# Substitutions in a nanobody against an Oscillibacter protein

The target is a permease prefix domain 1-containing protein from Oscillibacter valericigenes.

Target sequence: MTRGEYIREVSASLKRLTKREREAIRRELDGHMEDHMESLRELGYDEELAEERTIAAMGDPEEVGRELNKQYPFR

Starting nanobody, numbered sequentially along the chain: QVQLVESGGGLVQVGGSLRLSCVVSGSDFSRSTVGWYRQAPGKRREMVADITSDGDAAYAGSVKGRFTISRDNAKKTSYLQMNNVKPEDTGVYYCRLFSPFSYWGQGTQVTVSS

This is the structural model for those sequences.
């Protein structure tokens, strides 16, 4: 699984958000994961291993999506 | 509300040891990665170690063999054991809870005296 695929899976579960809100969340997740990957690369991880460890640390994309949905009111 | 509180910082002599603690509340700690970062005066904050939810640890080369990161999921606490400390280890140490978004503690000062 790539970072892009992970973010798309999380985004697909954001049923209670508008398109604008989903795009904002995608940008936040992308920046958050890149920041973590940068730290891991500074520790000596190559690009592939840094991505794998970052995705593992993010958790199940379906669970992440459910948690993010809770932050938005019903509409 | 997720909160992280670091403790255990202080003055330590070169070659000495210090154990830092990070107590986490308001989250499912057992499923999160915990990182320890430090920031020396005038420098960027840098990761020194992290530990996955199942206990897999990684370290910066500058601290490998001297520092040990650990976690106690029952106490929702991460520890950073600092051994054989050096002057360059001086700085503010932060814990970070990495999950969908990052949560940071306020930091604890470590000062290594020669």
């Amino acid at each position: 699984m790539t970072r892009g695929e992970y973010i798309r899976e999380v985004s697909a579960s954001l049923k209670r958000l508008t398109k604008r809100e989903r795009e904002a969340i995608r940008r936040e997740l992308d920046g958050h994961m890149e920041d973590h990957m940068e730290s891991l690369r500074e520790l000596g991880y190559d690009e592939e291993l840094a991505e794998e460890r970052t995705i593992a640390a993010m958790g199940d994309p379906e669970e992440v999506g459910r948690e993010l949905n809770k932050q938005y009111p019903f509409r | 509300q997720v909160q992280l509180v670091e403790s255990g910082g202080g003055l330590v002599q070169v070659g000495g040891s210090l154990r830092l603690s990070c107590v986490v509340s308001g989250s499912d700690f057992s499923r999160s990665t915990v990182g320890w970062y430090r920031q020396a005066p005038g420098k960027r904050r840098e990761m020194v170690a992290d530990i996955t939810s199942d206990g897999d640890a990684a370290y910066a080369g500058s601290v490998k063999g001297r520092f040990t990161i650990s976690r106690d999921n029952a106490k929702k606490t991460s520890y950073l054991q600092m051994n054989n400390v050096k002057p360059e280890d001086t700085g503010v140490y932060y814990c970070r809870l990495f999950s969908p978004f990052s949560y940071w503690g306020q930091g604890t000062q470590v000062t290594v005296s020669s």

All structures and outcomes here are computed from models of the binding interface, not measured.

## Serine 102 to leucine

Changing serine 102 to leucine in the binder's CDR3 loop is predicted to strongly disfavor binding. Ser102 only grazes the target's His32, and with leucine the binder has no reliable modelled position on the target. A larger side chain may be hard to accommodate here. The starting design remains the parent, the design on which the next candidate is built.

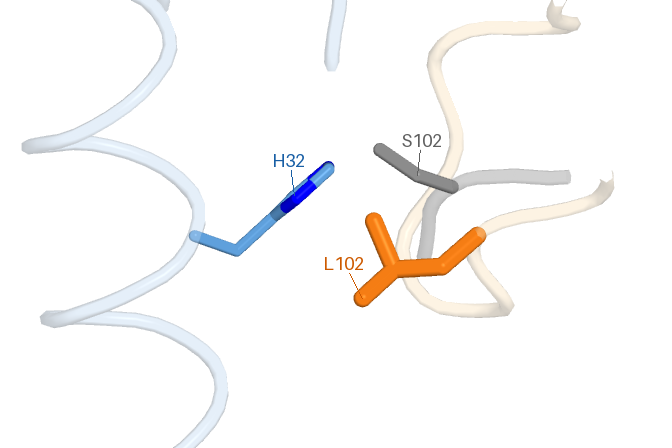
Serine 102 to leucine beside target His32, with the old side chain in gray, the new one in orange and the target in blue. These views use one predicted model apiece and draw its polar contacts as dashes; only those that persist from model to model count as bonds in the text.

## Threonine 52 to tyrosine

Threonine 52 to tyrosine, in CDR2, is likely a setback. Thr52 makes only marginal contact with the target's Arg53, and the tyrosine candidate cannot be placed with confidence. One possible reason is that the ring crowds Arg53, which forms salt bridges with the binder's Asp50 and Asp56. Threonine stays.

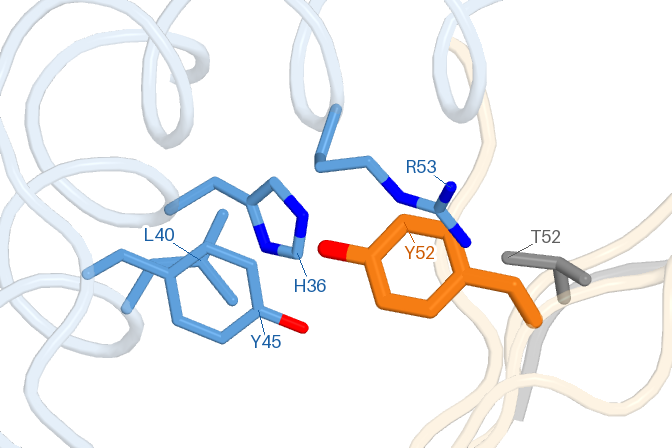
Threonine 52 to tyrosine, with target His36, Leu40, Tyr45 and Arg53.

## Phenylalanine 98 to arginine

Applied to this binder, phenylalanine 98 to arginine is predicted to be highly detrimental to binding. In the parent, this CDR3 ring rests against the target's His32, His36, Ala57 and Met58. Arginine yields no convincing complex, plausibly because a flexible, charged chain is a poor substitute for a flat, nonpolar ring among these helical residues. The parent is unchanged.

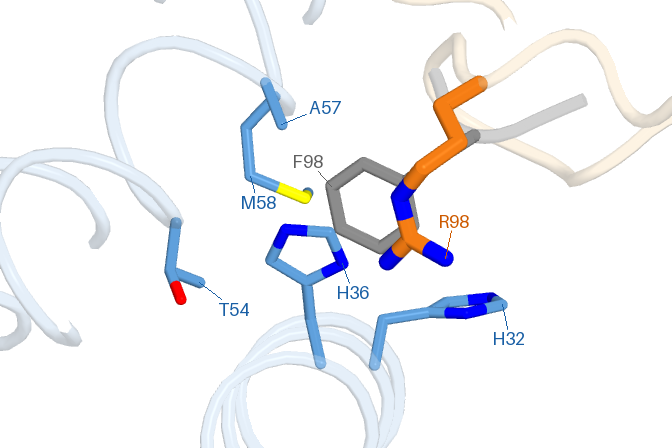
Phenylalanine 98 to arginine among target His32, His36, Thr54, Ala57 and Met58.

## Serine 102 to glutamate

The serine 102 to glutamate candidate is expected to lose affinity. Serine's glancing contact with the target's His32 again gives way to an uncertain binding arrangement. Since both a nonpolar and an acidic replacement fare worse, size may matter more than charge at this position. Serine is retained.

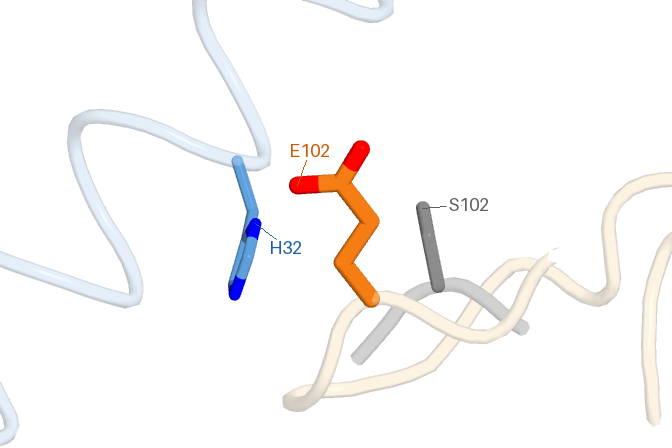
Serine 102 to glutamate next to target His32.

## Phenylalanine 98 to glutamate

Changing phenylalanine 98 to glutamate in CDR3 disfavors binding in the prediction. The ring that lies against the target's histidines, Ala57 and Met58 is removed, and no dependable complex emerges. The penalty is smaller than with arginine, but losses with both charges suggest that the missing ring is the common cause. Phe98 stays.

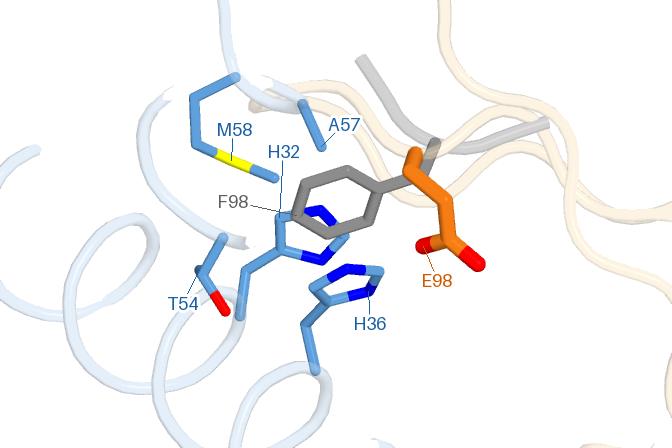
Phenylalanine 98 to glutamate, with target His32, His36, Thr54, Ala57 and Met58.

## Serine 99 to tryptophan

Serine 99 to tryptophan, in CDR3, is likely an improvement. Ser99 uses only its backbone, which hydrogen bonds to the target's His32. Trp99 instead hydrogen bonds to the backbone of the target's Met58 and lies against Met58, Val64 and Glu67.

Tryptophan's indole combines a broad nonpolar face with an NH donor, and this patch appears able to use both. This candidate becomes the parent.

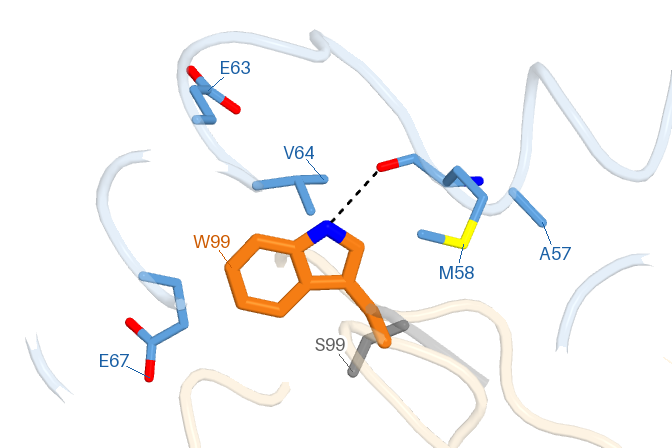
Serine 99 to tryptophan, with target Ala57, Met58, Glu63, Val64 and Glu67.

## Aspartate 28 to phenylalanine

In this binder, aspartate 28 to phenylalanine is predicted to be highly beneficial for binding. Asp28, in CDR1, has no consistent partner, whereas Phe28 leans on the target's Glu67. Elsewhere, the binder's Arg31 gains hydrogen bonds to the backbone of target Ala57 and Met58, and its Trp99 extends to target Glu63.

A ring can pack along the carbon portion of a glutamate, and removing a negative charge near an acidic surface may also ease repulsion. Phe28 is carried forward with Trp99.

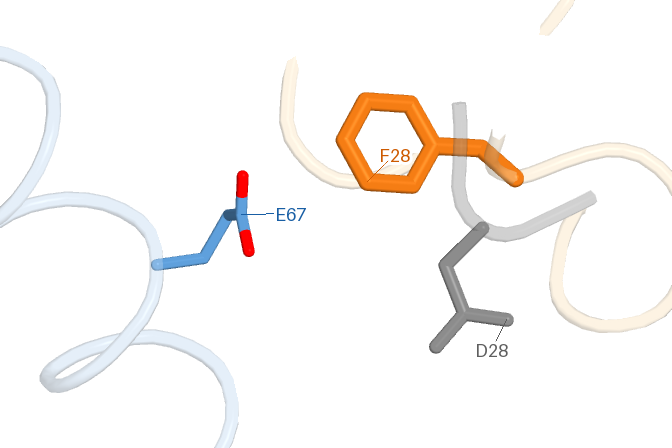
Aspartate 28 to phenylalanine beside target Glu67.

## Tryptophan 99 to tyrosine

The tryptophan 99 to tyrosine candidate is expected to lose a great deal of affinity. Tyrosine still touches the target's Met58 and Val64, but gives up Glu63, Glu67 and the hydrogen bond to the Met58 backbone. A salt bridge gained between binder Arg96 and target Asp35 does not compensate.

Being aromatic is apparently not enough, and the indole's reach and donor position probably matter. Trp99 is kept.

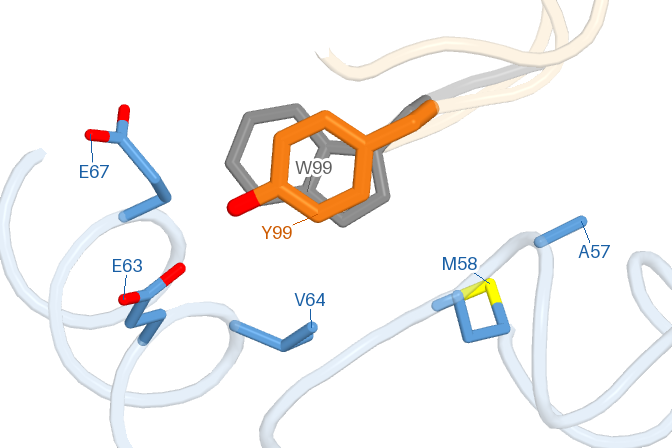
Tryptophan 99 to tyrosine, with target Ala57, Met58, Glu63, Val64 and Glu67.

## Phenylalanine 101 to methionine

Changing phenylalanine 101 to methionine in CDR3 has a roughly neutral influence on predicted binding. The parent's ring contacts the target's Leu68. Methionine keeps that contact and also reaches target Glu28 and His32, while binder Arg31 loses its hydrogen bond to the backbone of target Ala57.

Either hydrophobic side chain seems to serve, and touching more residues does not by itself improve a design. The parent keeps Phe101.

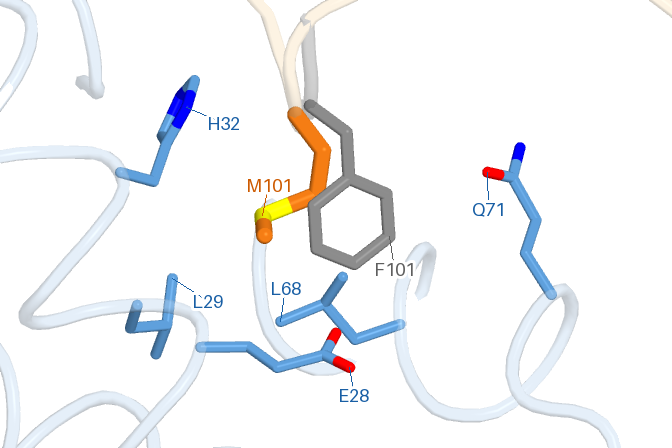
Phenylalanine 101 to methionine, with target Glu28, Leu29, His32, Leu68 and Gln71.

## Proline 100 to alanine

Proline 100 to alanine, in CDR3, is likely an improvement. Both residues hydrogen bond through their backbone to the target's His32 and rest against its Glu67, so the differences lie elsewhere.

The backbones of binder Met47 and Trp99 gain hydrogen bonds to target Glu42 and His32, respectively. Binder Phe98 reaches target Thr54 but loses its own backbone bond to His32, and binder Arg31 releases the backbone of target Ala57 and Met58. Proline's ring restricts the main chain, so removing it may let the loop settle into a better overall fit. Ala100 joins the parent.

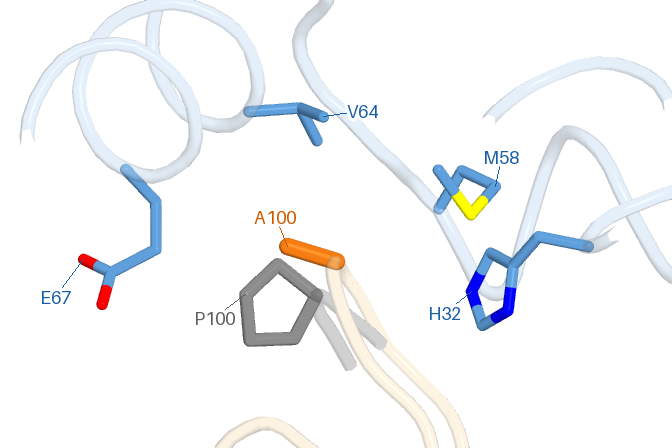
Proline 100 to alanine, with target His32, Met58, Val64 and Glu67.

## Phenylalanine 98 to serine

Applied to this parent, phenylalanine 98 to serine is predicted to be very harmful to binding. Phe98 now spans the target's His32, His36, Thr54, Ala57 and Met58, and with serine the binder's placement becomes unreliable. A small, uncharged residue thus fares badly too, supporting the inference that this site needs the ring's bulk and nonpolar surface. The substitution is dropped.

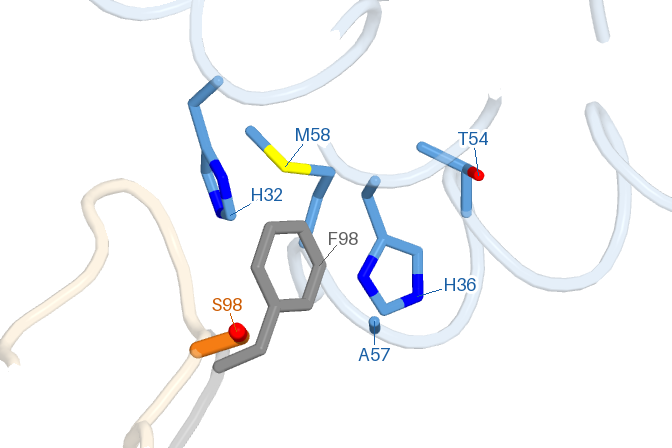
Phenylalanine 98 to serine among target His32, His36, Thr54, Ala57 and Met58.

## Aspartate 50 to arginine

The aspartate 50 to arginine candidate is expected to suffer a large loss of affinity. Asp50, in CDR2, forms a salt bridge with the target's Arg53, and reversing its charge leaves no trustworthy model of the complex. An attraction has presumably become a repulsion, with extra bulk to accommodate as well. Asp50 remains.

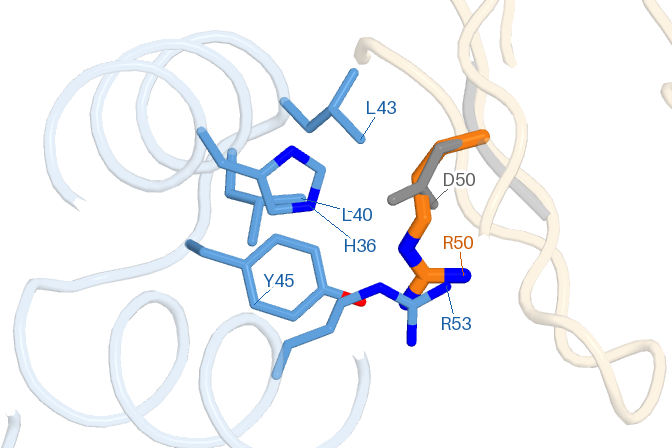
Aspartate 50 to arginine, laid onto the parent's pose, with target His36, Leu40, Leu43, Tyr45 and Arg53.

## Arginine 96 to lysine

Changing arginine 96 to lysine in CDR3 has little influence on computed binding. In this parent, Arg96 only brushes the target's Asp35, His36 and Ser39. Lysine brushes His36 alone, while binder Ser102 gains a hydrogen bond to target His32. A loosely engaged position seems to tolerate a substitution that preserves its charge. Arg96 is retained.

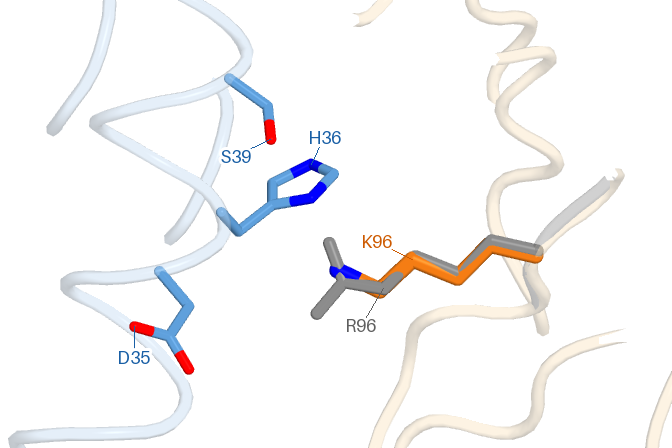
Arginine 96 to lysine near target Asp35, His36 and Ser39.

## Alanine 100 to glycine

Alanine 100 to glycine is likely a major setback. Alanine's contacts with the target's His32 and Glu67 are replaced by a hydrogen bond between the backbones of Gly100 and target Met58. The contacts that arrived with alanine, at binder Met47, Phe98 and Trp99, disappear. New packing of binder Thr33 against target Ala57, and of binder Phe101 against target Glu28, does not make up the difference.

One reading is that proline constrains the loop too much and glycine too little. Alanine stays.

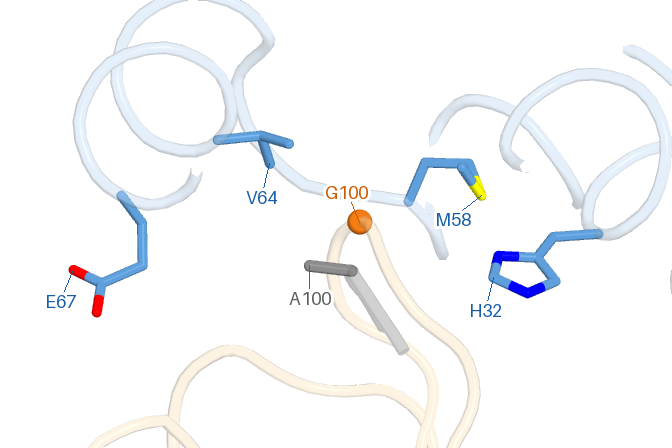
Alanine 100 to glycine, with target His32, Met58, Val64 and Glu67.

## Tryptophan 99 to glycine

In this binder, tryptophan 99 to glycine is predicted to be severely detrimental to binding. The backbone hydrogen bond to the target's His32 survives, but all the indole's interactions with Met58, Glu63, Val64 and Glu67 vanish. Binder Ala100 also loses target Glu67, and binder Met47 loses its bond to target Glu42. The tryptophan therefore seems to help seat other residues too, and it is kept.

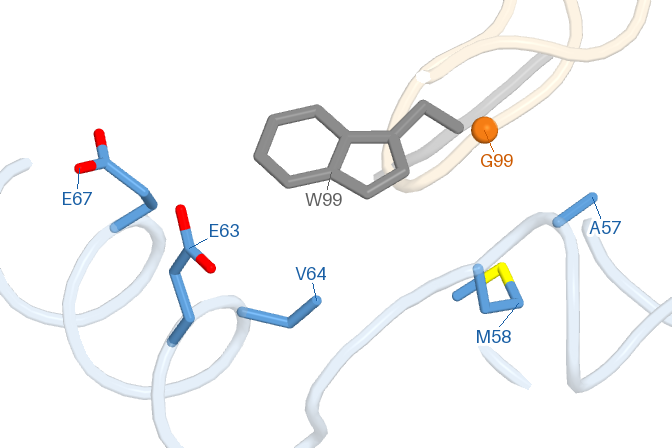
Tryptophan 99 to glycine, with target Ala57, Met58, Glu63, Val64 and Glu67.

## Alanine 57 to threonine

With alanine 57 changed to threonine in CDR2, the binder is expected to keep about the parent's affinity. Either residue makes only slight contact with the target's Arg53, which suggests a peripheral position with room for a small change. The substitution is not carried forward.

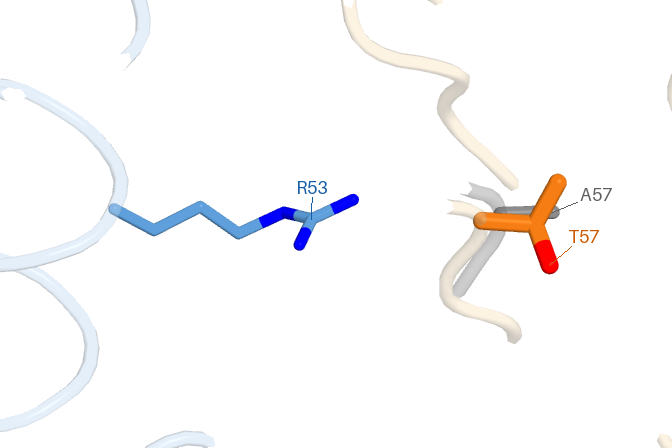
Binder alanine 57 to threonine near target Arg53.

## The final design

The best design combines aspartate 28 to phenylalanine, serine 99 to tryptophan and proline 100 to alanine. Its interface is modelled with confidence, and its predicted binding is far better than that of the starting nanobody.

Final sequence: QVQLVESGGGLVQVGGSLRLSCVVSGSFFSRSTVGWYRQAPGKRREMVADITSDGDAAYAGSVKGRFTISRDNAKKTSYLQMNNVKPEDTGVYYCRLFWAFSYWGQGTQVTVSS

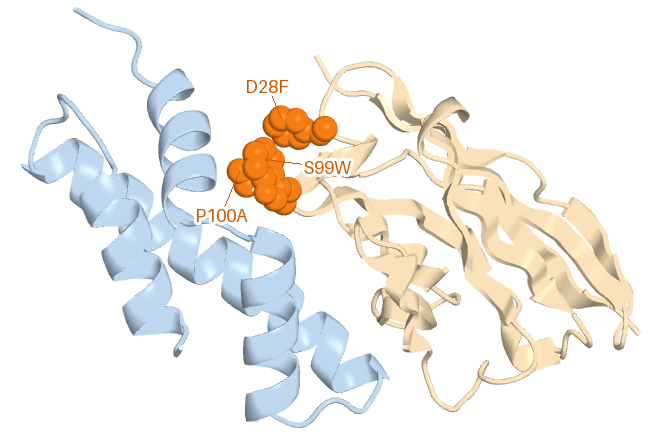
The whole final complex, with the target in pale blue, the binder in pale orange and the side chains that differ from the start as orange spheres.

## What this target wants from a binder

The predictions favor an aromatic core in the binder's CDR3. Phe98 covers the target's His32, His36, Thr54, Ala57 and Met58, while Trp99 bonds to the Met58 backbone and spreads across target Glu63, Val64 and Glu67. Alanine is preferred at binder position 100, and position 101 accepts phenylalanine or methionine against target Leu68.

Around this core, the favored binder has phenylalanine rather than aspartate at position 28, beside target Glu67. It also keeps complementary charges, with Asp50 and Asp56 facing target Arg53, and Arg31 facing target Glu63. The binder's Tyr37, Met47 and Ala58 meet the target stretch from Ser39 to Tyr45, although no candidate tests them.

The predictions argue against charged or small polar residues at binder position 98, shrinking Trp99 even to tyrosine, glycine at 100, and reversing the charge at 50. They also discourage larger side chains at 52 and 102, where light contact with the target does not appear to mean spare room.